Target, a Klebsiella glycosyltransferase family 2 protein: MMLLSIIIPCYNCESNIEKLLLSIKEQLNETVQLVLINDGSWDATHDIITKFTSDNPSIKIKYINSIKQGAAKARSTGLNYAEGDYVFFCDSDDMISANFISVFTELSNDKPDMIYFCSTVLDSQGNRFK

Starting minibinder, 73 residues: SKVRERRKEKFLEMMDYLDSLEEHDAGIAFRLKPDDEDPPPRFYEIPPSEEEEEFSEEQQEIFERMKAIMERR

Computed backbone of the complex, before any changes:
Amino acid sequence: MMLLSIIIPCYNCESNIEKLLLSIKEQLNETVQLVLINDGSWDATHDIITKFTSDNPSIKIKYINSIKQGAAKARSTGLNYAEGDYVFFCDSDDMISANFISVFTELSNDKPDMIYFCSTVLDSQGNRFK
Amino acid sequence: SKVRERRKEKFLEMMDYLDSLEEHDAGIAFRLKPDDEDPPPRFYEIPPSEEEEEFSEEQQEIFERMKAIMERR
Repeated sequence: MMLLSIIIPCYNCESNIEKLLLSIKEQLNETVQLVLINDGSWDATHDIITKFTSDNPSIKIKYINSIKQGAAKARSTGLNYAEGDYVFFCDSDDMISANFISVFTELSNDKPDMIYFCSTVLDSQGNRFK
Repeated sequence: SKVRERRKEKFLEMMDYLDSLEEHDAGIAFRLKPDDEDPPPRFYEIPPSEEEEEFSEEQQEIFERMKAIMERR
């Protein structure tokens, strides 16, 4: 049973994507799925994603590698592959706070239709929650 | 189901709205699989930190827009 699908549209994000994936990795559990959509990158994005996937076989990852179709289409594609009761979009140049999954999981027990997080997403320099 | 597809459309609309803003720090976890086919929406808000229990005017405006999209029939 999947509780949450984190959807990450990726385009030419070789300088950011590994940091994002590492920020998520330490808090993942078996109820969380990653959905990664590579939207036709020509840089090392694909290679970084496939190495991360290979290095972390226990993480539930759905990776879609496609020709470039634009961010809106990438998000729509990610939604079609999401298996979680909840979905959460994350940009490839952001970071997610270390307590995001634990806070989300606790709040999801009441089965709200939407959970709005202020400042859950960090910039590329890691600024936000203390 | 039709509820699930309708919710996907609403969620994509919320993301388009966020993309239209110059700056935002909003994150949304959104439920695609409700317990029944068309329940009244329920909303939770998480403030920026435990020491700051109030949203800024900009954060409140974003939240109210997302509620409006979700509540629309």

The site centred on the target strands Tyr86–Phe89 and Met114–Cys118, flanked by helices carrying Arg75, Leu79, Phe100 and Phe104. The binder's two strands paired with the target's, and its helices packed alongside. Residues numbered above 73 are the target's, and the rest are the binder's unless marked otherwise. All structures and outcomes were computer predictions of binding, not measurements.

## Round 1: L32V

Loop residue Leu32 rested against target Val87 and hydrogen-bonded to the Asp85 backbone. With valine, the modelled interaction got weaker. Both contacts survived, although a distant backbone bond from Asp25 to Ser119 disappeared, so the cause was unclear.

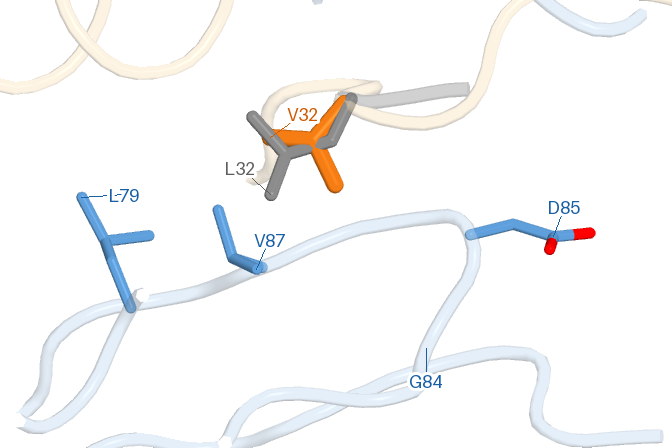
L32V near target Asp85 and Val87, with the old side chain gray, the new one orange and target residues blue. Throughout, dashed lines are the polar contacts of just the one model drawn; some don't hold up in repeat predictions, and the text doesn't count them.

## Round 2: R7Y/F11T/D25Q/F43W

In the first helix, Arg7 formed a salt bridge with target Asp113, and Phe11 covered Leu79, Val87 and Phe89. Asp25 bonded to Ser119, and Phe43 touched Met114. The variant ranked far worse. The bridge and Ser119 bonds vanished, and Thr11 reached only Phe89, so lost polar and hydrophobic contacts probably both contributed.

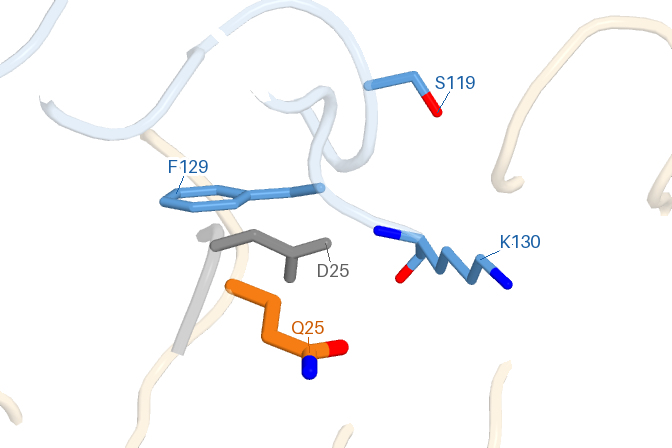
D25Q near target Ser119 and Phe129.

## Round 3: M66V

Met66, in the second helix, leaned on target Met114. Valine left the ranking about the same. It kept that contact, suggesting that a shorter hydrophobic side chain sufficed, but was not adopted.

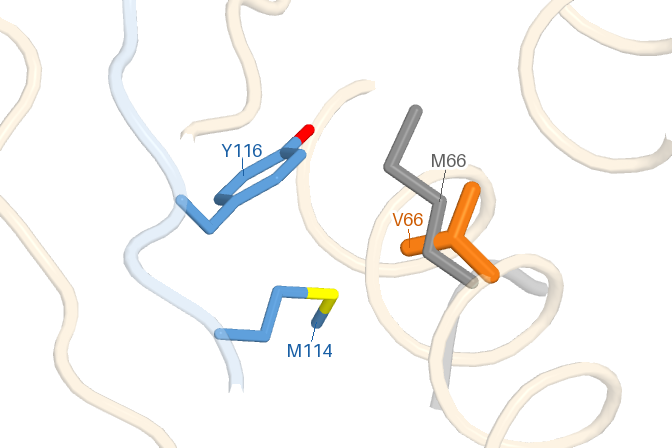
M66V beside target Met114 and Tyr116.

## Round 4: R4W/F11D/L12H/I62Y

Arg4 bonded to the target's Ala82 backbone, Phe11 and Leu12 shared the surface around Leu79, and Ile62 met Tyr116. The calculation strongly disfavored the set and gave no reliable pose. Placing charged Asp11 on a hydrophobic patch was one plausible cause.

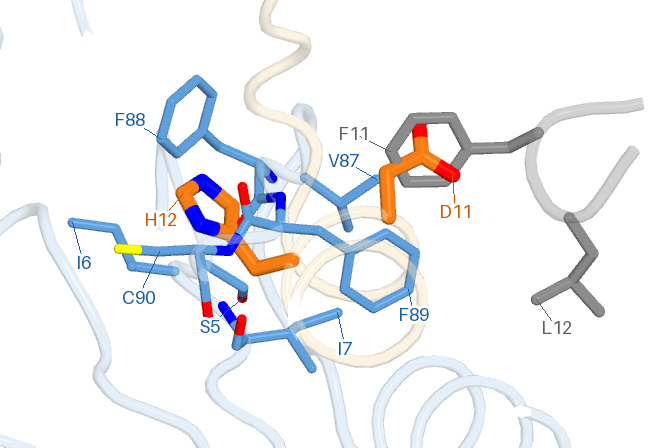
L12H and F11D laid onto the parent's pose, near target Val87 and Phe89.

## Round 5: L12P/D25E/A29E/R42D

Leu12 lay against the target's Arg75 helix, Asp25 bonded to Ser119, Ala29 touched Phe104, and Arg42 bonded to the Asp110, Asp113 and Met114 backbones. A large predicted loss followed, with the binder's placement uncertain. Proline may have broken the helix, and Glu29 would have brought charge to an aromatic surface.

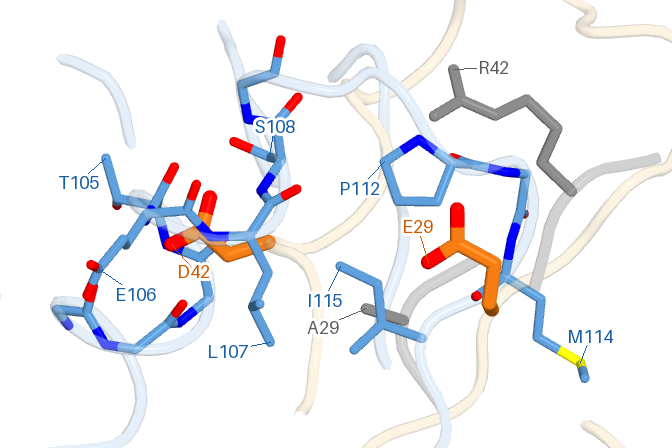
A29E and R42D laid onto the parent's pose, near target Phe104 and Asp113.

## Round 6: A26N

Ala26 began the first strand, against target Tyr116. Asparagine was expected to hurt. It added a hydrogen bond to Tyr116, but the bonds from Gln59 to Tyr116 and between the Asp25 and Ser119 backbones were lost, perhaps because the larger side chain displaced its neighbours.

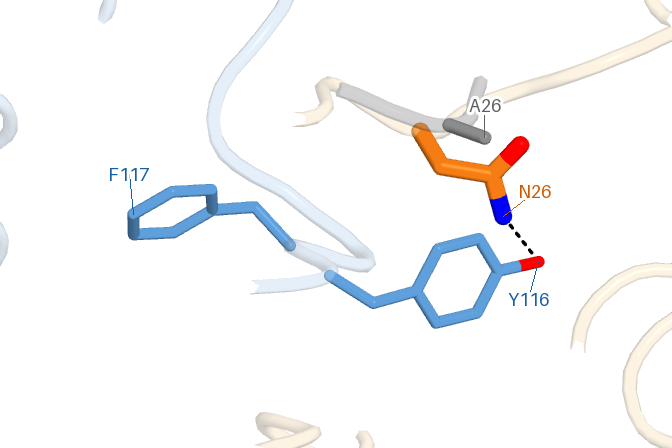
A26N beside target Tyr116 and Phe117.

## Round 7: K33Y

Loop residue Lys33 bonded to the target's Glu83 backbone and lay against Asp85. Tyrosine made no clear difference to the prediction and was not kept. It only grazed Gly84 and Asp85, implying that the lysine's contacts mattered little.

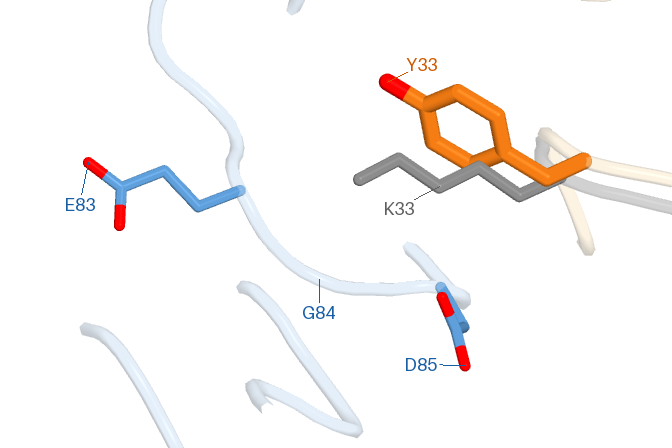
K33Y near target Glu83, Gly84 and Asp85.

## Round 8: F30S/Y44E/Q59R/I62L

Strand residues Phe30 and Tyr44 covered target Met114 and Leu107/Pro112 respectively, while Gln59 and Ile62 met Tyr116. The modelled interaction became much weaker, with no dependable pose. Replacing aromatic rings with polar groups may have stripped hydrophobic support from the paired strands.

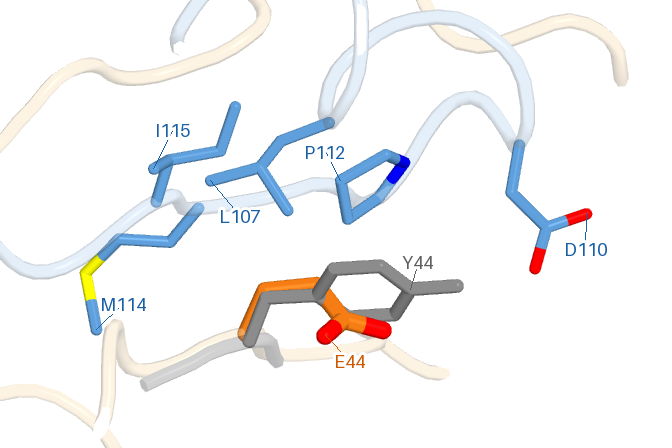
Y44E near target Leu107, Asp110 and Pro112.

## Round 9: A29I

Ala29, in the first strand, paired with the target's Ile115 backbone, and its methyl group touched only Phe104. Isoleucine ranked far better, and this variant became the parent sequence. The backbone bond held, while the side chain now reached Tyr86, Phe88, Phe100 and Phe117 as well. It probably filled an aromatic pocket that alanine had left largely empty, and its β-branched shape also suits a strand.

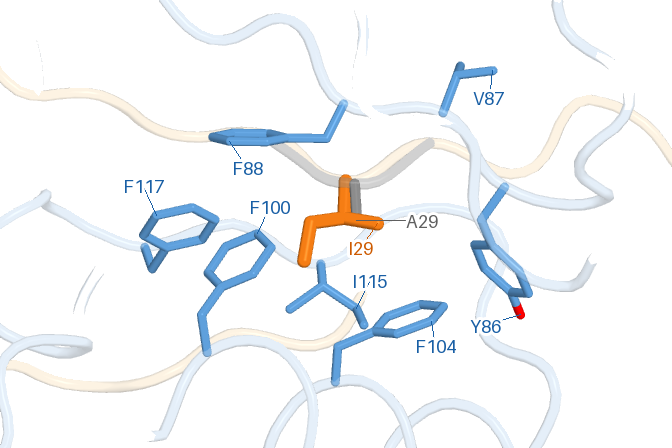
A29I among target Tyr86, Phe88, Phe100, Phe104 and Phe117.

## Round 10: G27S/R42K/I46V/F63L

Gly27 and Arg42 bonded to the target backbone, Ile46 touched Leu107, Ile115 and Phe117, and Phe63 spanned Met114 and Tyr116. The calculation was about neutral, so the parent sequence stayed. New packing by Ser27 on Phe117 and Lys42 on Pro112 may have offset the shorter reach of Val46 and Leu63.

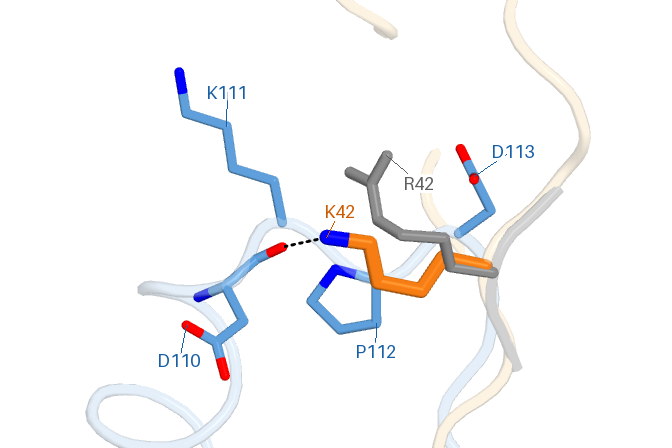
R42K beside the target loop from Asp110 to Asp113.

## Round 11: R7G/F11W/G27M/F43N

Arg7 paired with target Asp113, Phe11 sat on the Val87 patch, Gly27 bonded to Phe117, and Phe43 touched Met114. The substitutions were expected to hurt badly. No trustworthy pose emerged to explain why, though Trp11 and Met27 could have crowded the interface, and glycine tends to loosen helices.

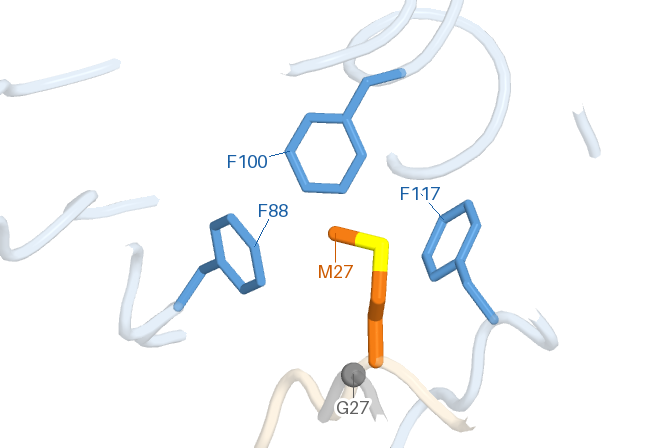
G27M near target Phe88, Phe100 and Phe117.

## Round 12: M15Q

Met15, in the first helix, lay against target Arg75 and Phe89. Glutamine ranked worse. It touched the same residues, so the contacts offered little explanation; at most, an amide may have fitted this parent's packing less well.

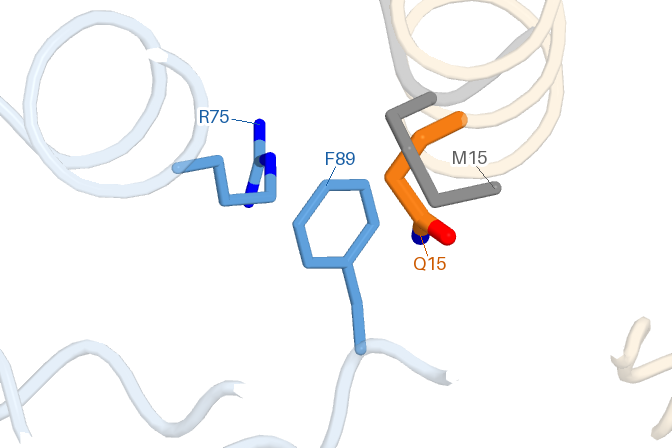
M15Q beside target Arg75 and Phe89.

## Round 13: Y44I

Tyr44, in the second strand, hydrogen-bonded to target Asp110 and touched Pro112. The modelled interaction held about steady, and the substitution was not carried forward. Isoleucine preserved the strand pairing and exchanged the Asp110 bond for contact with Leu107, apparently an even trade.

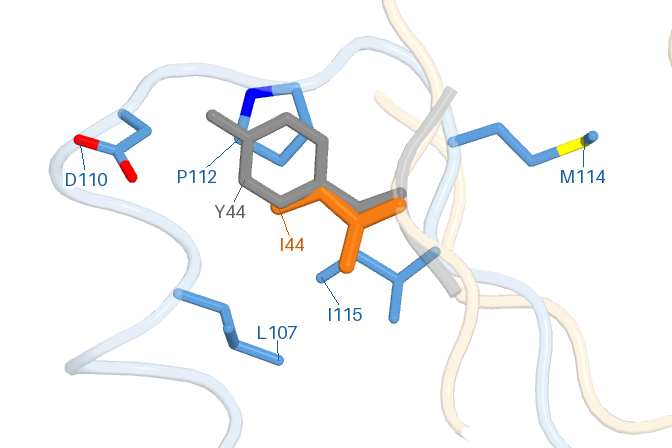
Y44I near target Leu107, Asp110 and Pro112.

## Round 14: I28T/K33Y/R42M/F43L

Ile28 and Phe43 both touched target Met114, Lys33 met Asp85, and Arg42 bonded to the Asp110, Asp113 and Met114 backbones. The predicted loss was large. Thr28 no longer touched Met114, and Met42 lost the Asp110 and Met114 bonds, suggesting a looser hold on that strand from both sides.

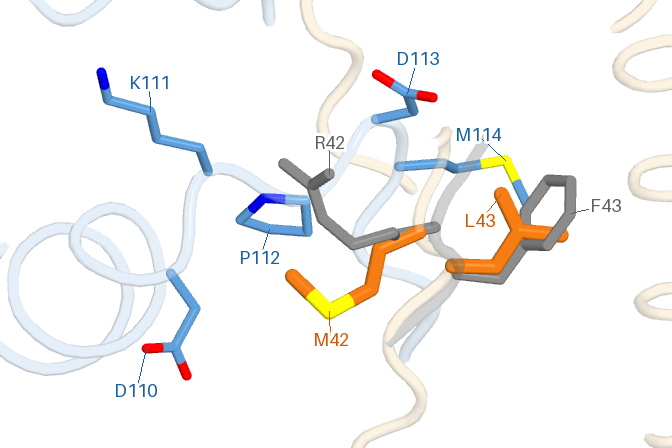
R42M and F43L along target Asp110 to Met114.

## Round 15: K8Q/F11R/I29Y/F30S

Lys8 and Phe11 touched target Leu79, Ile29 occupied the aromatic pocket, and Phe30 covered Val87 and Met114. This combination ranked far worse and could not be placed reliably. Tyrosine may have overfilled the pocket, while Arg11 and Ser30 were poor chemical matches for hydrophobic surfaces.

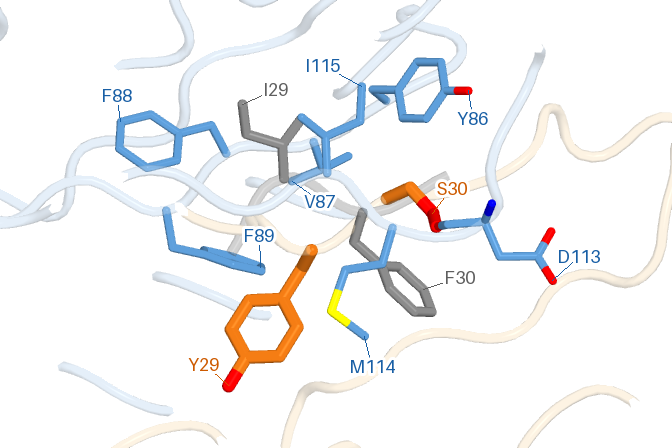
I29Y and F30S near target Tyr86, Phe88 and Met114.

## Round 16: L12N/D25E/A26K/I62T

Leu12 rested on target Arg75, Ser76 and Leu79, Asp25 bonded to Ser119, and Ala26 and Ile62 touched Tyr116. The set was heavily disfavored by the calculation. Lys26 gained a salt bridge to Asp91 but left Tyr116, Asn12 merely brushed the helix, and the Ser119 bond disappeared. Those losses probably outweighed the new charge pair.

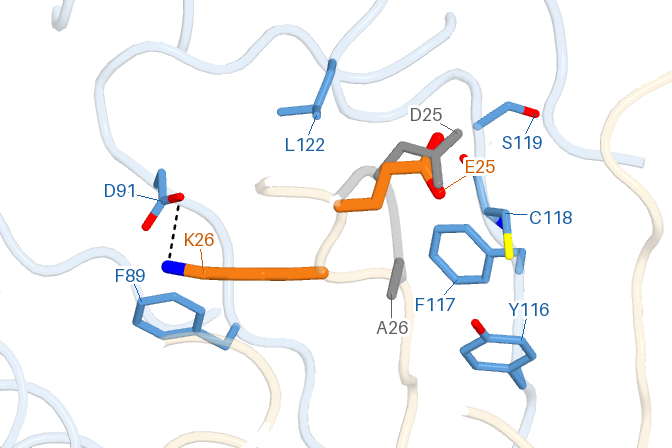
D25E and A26K near target Asp91, Tyr116 and Ser119.

## Round 17: F30L/R31D/Y44I/F63L

Phe30 and Phe63 shared target Met114, Arg31 bonded to Lys111 and formed a salt bridge with Asp113, and Tyr44 bonded to Asp110. The modelled interaction got stronger, and all four substitutions entered the parent sequence.

Ile44 nestled against Leu107, Pro112 and Ile115, and Ile29 also gained packing on Ile115. Leu30 kept Met114, while Leu63 kept only Tyr116. Better packing may have outweighed placing Asp31 beside the like-charged Asp113. No single substitution could be credited, and Y44I alone had been neutral.

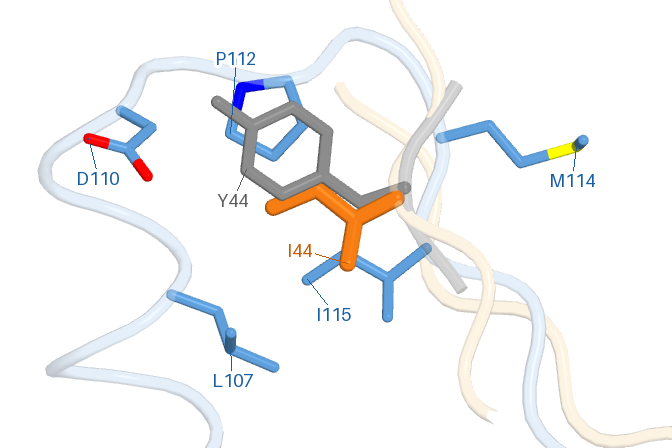
Y44I among target Leu107, Pro112 and Ile115.

## Round 18: R4Y/I29L/K33Y/F55V

Arg4 and Lys33 bonded to the target backbone at Ala82 and Glu83, Ile29 filled the pocket, and Phe55 covered Tyr116 and Cys118. The result was a predicted loss. Leu29 stayed in the pocket, exchanging Tyr86 for target Leu4, while the Ala82 and Glu83 bonds vanished and Val55 made no lasting contact. Any of these could have contributed.

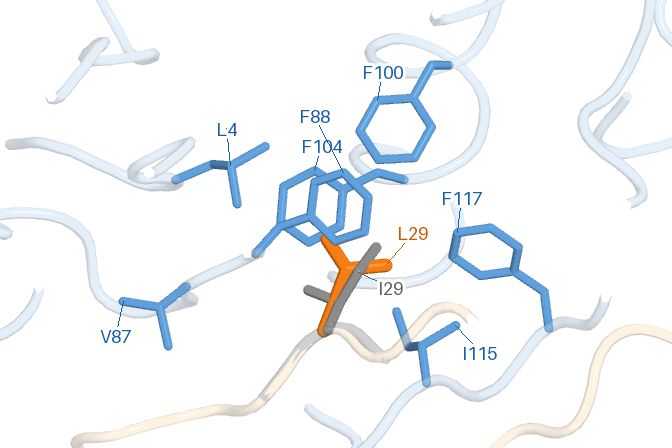
I29L among target Leu4, Phe88, Phe100 and Phe104.

## Round 19: M15Q

Met15 still lay against target Arg75 and Phe89. This time glutamine ranked about level with the parent sequence, which was retained. Its contacts persisted, and extra packing by Phe11 on Leu79 and Phe88 may have offset the cost seen in round 12.

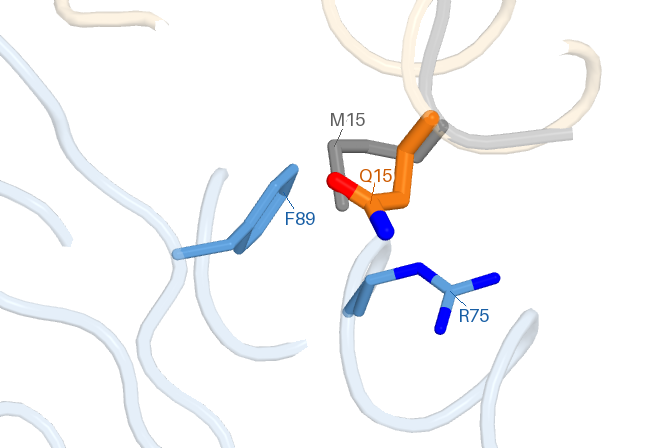
M15Q with target Arg75 and Phe89.

## Final design

The best design came from round 17, carried A29I/F30L/R31D/Y44I/F63L, and ranked far better than the start, with a confidently predicted interface.

Final sequence: SKVRERRKEKFLEMMDYLDSLEEHDAGIILDLKPDDEDPPPRFIEIPPSEEEEEFSEEQQEILERMKAIMERR

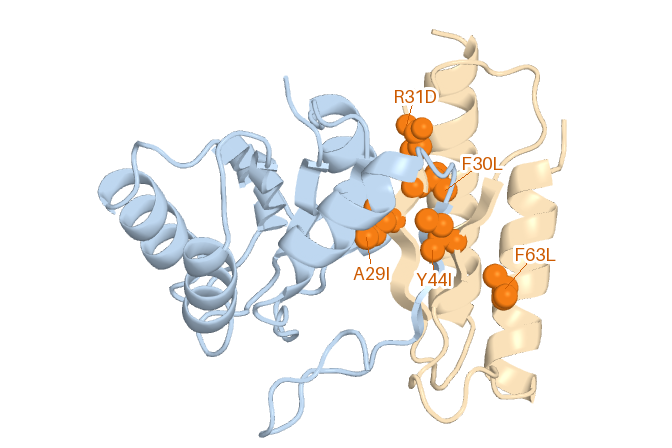
The final complex, with the target pale blue, the binder pale orange and side chains that differ from the start as orange spheres.

The predictions favored a binder that paired its strands with target Met114–Phe117 and filled the neighbouring aromatic pocket from position 29. Isoleucine there was the only single substitution predicted to help. The best design surrounded it with hydrophobic side chains at 28, 30, 43, 44 and 46, and needed no aromatic ring at 30, 44 or 63. It also kept hydrophobic Phe11 and Leu12, leucine at 32, small Ala26, Asp16 and Asp19 opposite target Arg75, and a basic residue at 42 to reach the Asp110 backbone. Positions 33 and 66 each tolerated the replacement tried alone.

The calculation disfavored sets that put polar or charged groups on the hydrophobic patches, notably at 11, 12 and 28–30, though those effects were never isolated. Variants that gained a hydrogen bond or salt bridge at 26 while losing the backbone pairing with target Ser119 also ranked worse.